# Fitting a nanobody to the helices of acyl-CoA-binding protein

The site on this eukaryotic acyl-CoA-binding protein posed a problem of mixed chemistry. Its largely helical surface placed leucine, isoleucine and alanine beside glutamate and lysine, so a binder had to cover greasy patches while accommodating charges. All structures and binding effects described here were computed, not observed.

Target: MSLQEKFDQAAANVKNLKALPTYAQLLNLYAHFKQATVGDADPANRPGLLDLKGKAKFDAWHKLAGTSKEDAQKAYIEIVEGLIASIGLKE

Starting nanobody: QVQLVESGGGLVQAGGSLRLSCAVSGRTDSIYVTGWFRQAPGKEREFVAGIFALGGSTYVADSAKGRFTISRDNAKNSVYLQMDSLKPEDTALYYCAAKLWNSGRGRLSVKNFNYWGQGTQVTVSS

In silico complex, binder last:
Amino acid sequence: MSLQEKFDQAAANVKNLKALPTYAQLLNLYAHFKQATVGDADPANRPGLLDLKGKAKFDAWHKLAGTSKEDAQKAYIEIVEGLIASIGLKE
Amino acid sequence: QVQLVESGGGLVQAGGSLRLSCAVSGRTDSIYVTGWFRQAPGKEREFVAGIFALGGSTYVADSAKGRFTISRDNAKNSVYLQMDSLKPEDTALYYCAAKLWNSGRGRLSVKNFNYWGQGTQVTVSS
């Protein structure tokens, strides 16, 4: 399987986790997913003061600036493997 | 096109330790998870522990948690099961197995693993 196909499988497995990941785990997944699919966050697009969830998501993503899409895909897969190992998958 | 060869089984007294080895060859880049299963006489084969190929995350079945540790040596293409504090109920034929990336989703269960070794016997006496 190609790296892209492995990445897509990892994303599908997140939806099949036995329980919901923590908020911190979800932010980490979100950040790597955005870096893998879009690339670097654009600071001009940082959400405004009143959008606290949007700011947290943007800031997590922005910390990954400079990471290639390929490396973000690999990191995303590794994060998902860790979640599968700790949480488990549904039947 | 994956071959798995187990070694390190034997006879050990309760409370003792053994280290099982699994030499992995062939198309090792196709492997998603390498794992250990065991089958006691008259029982179904059950998952013991697994290690993910890319990130190296590990998962150990509840019956073995705190006693067994799975690890790998990528340079030797080998996966290890360190078994400590062994009990008579750990007596079984231990299999190394591989789950491929293209086998899709699913639990770490017998039906979802694609390649199997011949097994190595572990016998724990009281």

Numbering runs sequentially along each chain rather than following an antibody scheme. Each step made one substitution in the incumbent, the best design up to that point.

## CDR2 and the target helix around Glu81

G56Y was predicted to weaken binding greatly. The binder's Gly56 had only grazed the target's Glu81, and with tyrosine no reliable binding arrangement emerged. The CDR2 loop may have needed glycine's small size or backbone freedom.

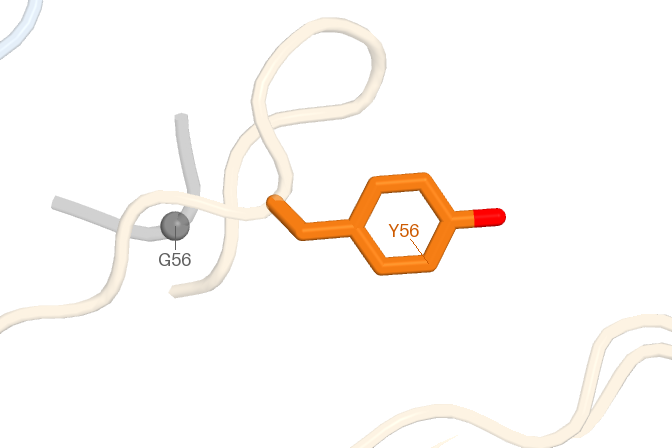
G56Y, with no target residue near enough to draw; close-ups show old side chains in gray, new ones in orange and target residues in blue. In every panel, a dashed line is a polar contact in that particular model; only those that persist from model to model count as bonds in the text.

It seemed that L54F left predicted affinity higher. Leucine had rested against the target's Ile77 and Glu78; phenylalanine kept both and reached Leu3 and Lys74, while the binder's Trp101 gained contact with the target's Gln9. The broader ring probably covered more hydrophobic surface, including the carbon stretch of the lysine. This design became the incumbent.

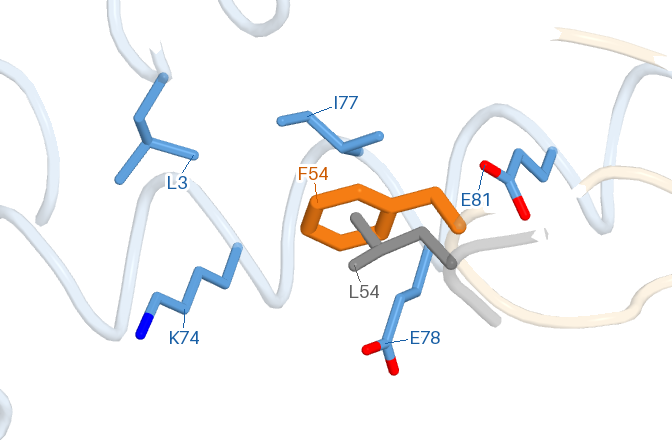
L54F beside the target's Leu3, Lys74, Ile77, Glu78 and Glu81.

The model suggested that F52K left affinity far lower than before. The binder's Phe52 had lain against the target's Glu81 and Ile84, whereas the lysine variant found no dependable placement. Even beside a glutamate, a positive charge apparently could not replace a nonpolar ring.

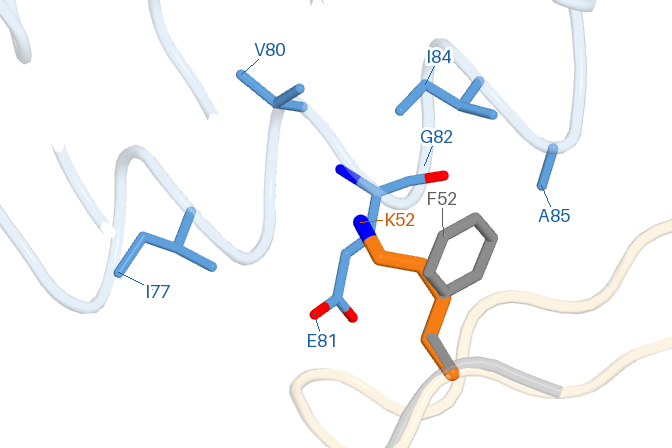
F52K overlaid on the earlier pose, near the target's Glu81, Ile84 and Ala85.

When introduced into the incumbent, G55R severely impaired predicted binding. The backbone of the binder's Gly55 had hydrogen-bonded to the target's Glu81, but with arginine the complex could not be placed with confidence. So close to the helix, a long side chain probably lacked room.

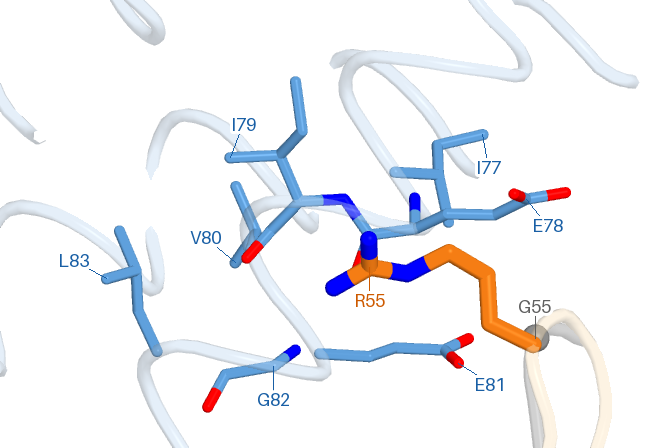
G55R overlaid on the earlier pose, near the target's Ile77, Glu78, Glu81 and Gly82.

The next step examined F52H, and computed binding was sharply diminished. Phenylalanine's contacts with the target's Glu81 and Ile84 gave way to an uncertain pose. Histidine retained a ring, but perhaps one too small and polar for this patch.

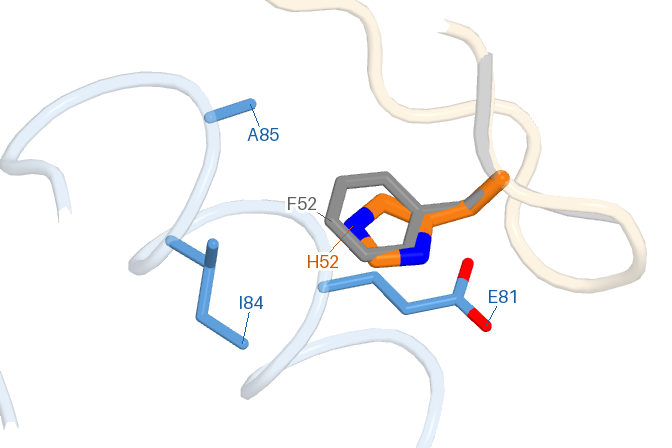
F52H overlaid on the earlier pose, beside the target's Glu81, Ile84 and Ala85.

G56D weakened predicted binding drastically. Glycine's faint contact with the target's Glu81 was again replaced by no credible arrangement. Because both an aromatic and a small acidic residue had this effect, the loss of glycine itself was a likelier cause than charge repulsion alone.

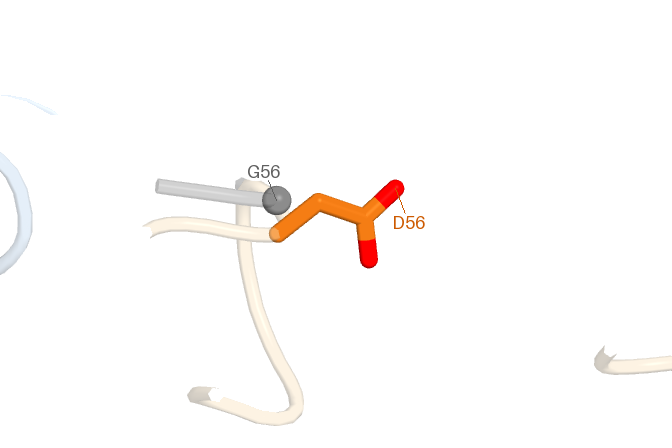
G56D, with no target residue within drawing distance.

G55S appeared to leave modelled affinity higher. Serine preserved the backbone hydrogen bond to the target's Glu81, added a side-chain hydrogen bond to it, and nestled against Glu78 and Glu81. Unlike arginine, it was evidently short enough to fit while offering the carboxylate a partner. It joined Phe54 in the incumbent.

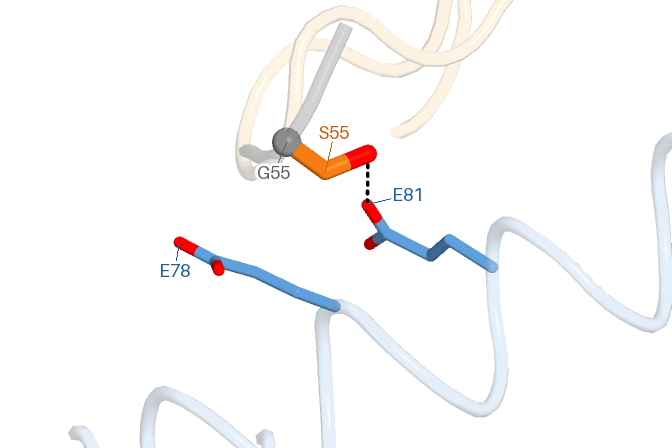
G55S beside the target's Glu78 and Glu81.

## Nonpolar side chains in CDR1 and CDR2

The model suggested that V33A lowered affinity. Neither valine nor alanine at this CDR1 position touched the target steadily, so contacts did not explain the loss. Valine may have supported the neighbouring loops.

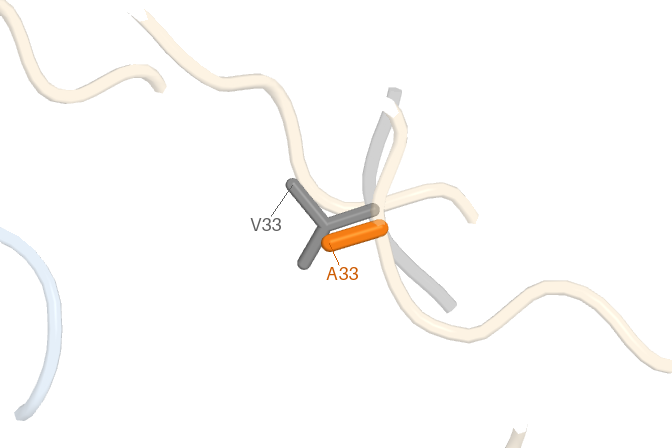
V33A, with no target residue close enough to show.

Introduced into the serine-bearing incumbent, the reversion F54L greatly impaired predicted binding. Leucine held on to the target's Ile77 and Glu78 but surrendered Leu3 and Lys74, supporting the inference that the ring's extra reach mattered.

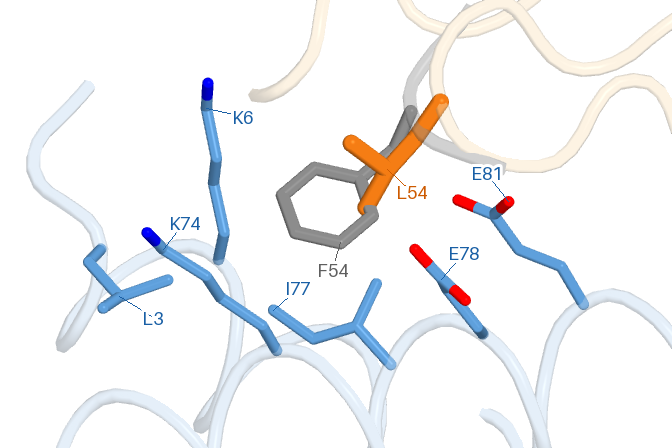
F54L among the target's Leu3, Lys74, Ile77, Glu78 and Glu81.

## CDR3 and the target's N-terminal helix

With R105L, computed binding was diminished. The binder's Arg105 had brushed the target's Ala12, Asn13 and Asn16. Leucine instead lay against Lys6, Gln9 and Ala10, with a backbone hydrogen bond to Gln9. The binder had shifted, however, so these contacts belonged to a different arrangement and could not be read as simple additions.

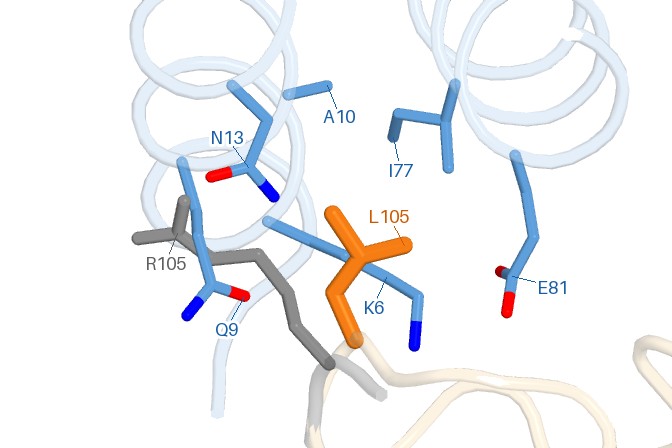
R105L near the target's Lys6, Gln9, Ala10 and Asn13, with the old binder overlaid on the new pose.

W101F was predicted to weaken binding greatly. Both rings touched the target's Met1, Lys6 and Gln9, so the identity of the partners did not account for the difference. Tryptophan's larger surface may have covered them more fully.

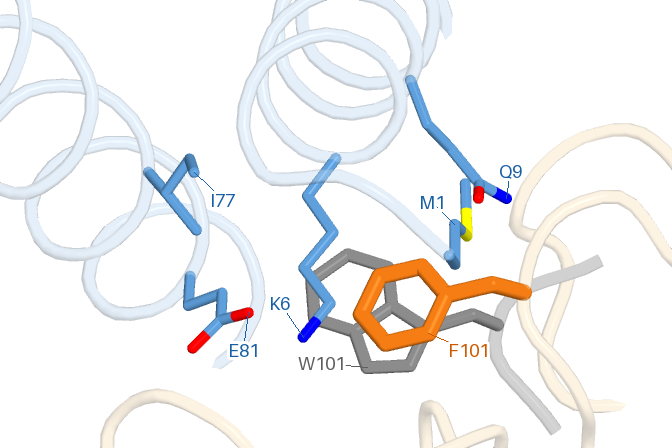
W101F near the target's Met1, Lys6 and Gln9.

It seemed that G106N left predicted affinity about where it was. Glycine had skimmed the target's Leu89; asparagine touched Asn13 and hydrogen-bonded to it. Such a bond may merely replace one to water, and the substitution was not retained.

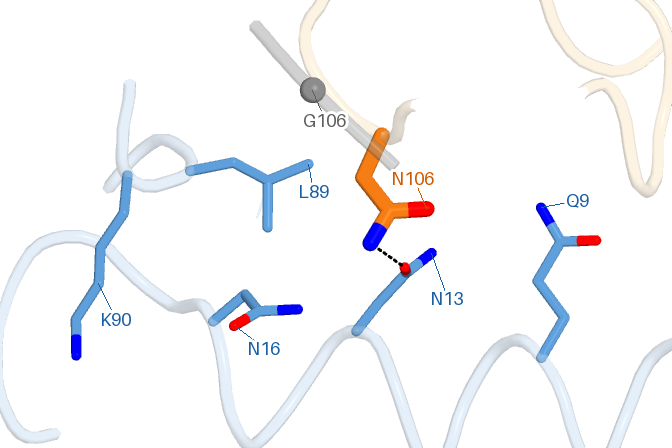
G106N near the target's Gln9, Asn13 and Leu89.

The model suggested that F113D left affinity higher than before, and it entered the incumbent. Neither residue contacted the target steadily, but other contacts changed. The binder's Phe52 gained the target's Ala85, and Arg105 gained Gln9. Its Arg107 left the target's Glu91 and hydrogen-bonded to the backbone of Ile84, while its Tyr32 lost a hydrogen bond to the target's Asn13. The benefit was probably indirect, perhaps through a resettling of CDR3.

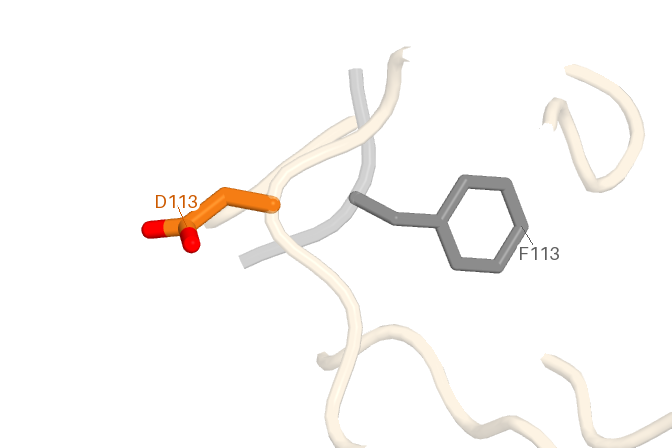
F113D, with no target residue near enough to appear.

## The flanks of CDR2 and the base of CDR3

When introduced, S57L severely impaired modelled binding. The binder's Ser57 had sat lightly over the target's Glu78, Glu81, Gly82 and Ala85, whereas leucine met Ile79 in an altered pose. The bulkier side chain may not have fitted the original gap.

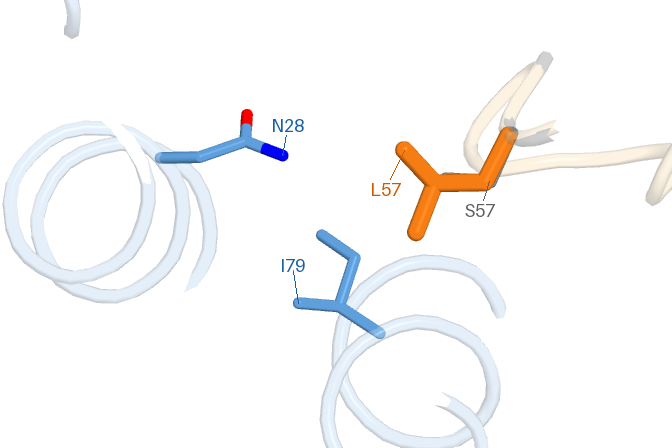
S57L near the target's Asn28 and Ile79, with the old binder overlaid on the new pose.

Another step examined F52Y, and predicted binding was greatly diminished. Phenylalanine had covered the target's Glu81, Ile84 and Ala85; tyrosine lay against Glu78 and Glu81, with the binder repositioned. As with lysine and histidine, added polarity apparently did not suit the Ile84 patch.

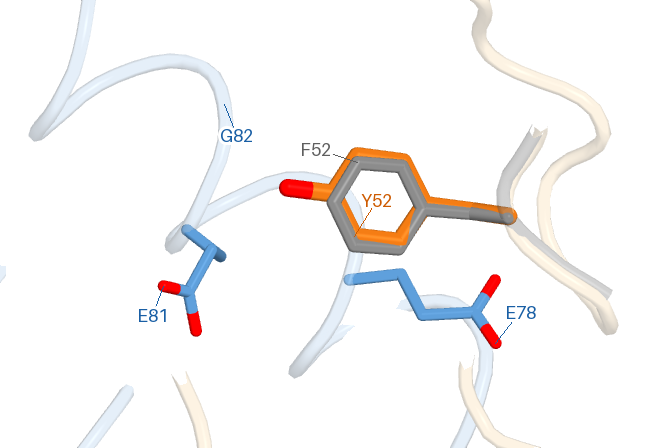
F52Y near the target's Glu78, Glu81 and Gly82, with the old binder overlaid on the new pose.

N112D had essentially no effect on computed binding. Neither side chain at this CDR3 position made lasting contact with the target, and the incumbent stood.

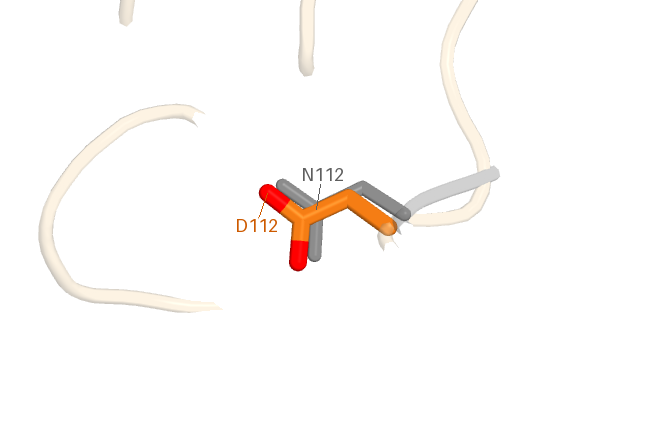
N112D, with no target residue in drawing range.

## The interface as a whole

The best design carried L54F, G55S and F113D. It was predicted to bind far better than the starting nanobody, through a confidently modelled interface.

Final nanobody: QVQLVESGGGLVQAGGSLRLSCAVSGRTDSIYVTGWFRQAPGKEREFVAGIFAFSGSTYVADSAKGRFTISRDNAKNSVYLQMDSLKPEDTALYYCAAKLWNSGRGRLSVKNDNYWGQGTQVTVSS

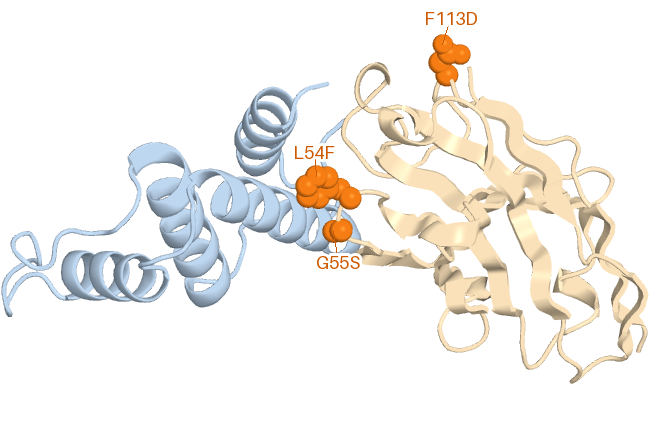
The final complex, with the target in pale blue, the binder in pale orange and side chains differing from the start as orange spheres.

The predictions favored large hydrophobic rings around a compact CDR2 turn. The binder's Phe52 covered the target's Glu81, Ile84 and Ala85, its Phe54 bridged Leu3 and the helix bearing Ile77, and its Trp101 lay over Met1, Lys6 and Gln9. Position 55 favored a small hydrogen-bond donor for the target's Glu81, with glycine at 56 and serine at 57.

The binder's Arg105 was preferred to leucine beside the target's Gln9 and Asn13. Its Tyr59 touched the target's Ala85, and its Arg107 hydrogen-bonded to the backbone of Ile84, Ala85 and Ser86, though neither was varied. Away from direct contact, the predictions favored Val33 and Asp113 in the binder. They argued against polar replacements at 52, smaller side chains at 54 or 101, bulk at 55 or 57, and giving up Gly56.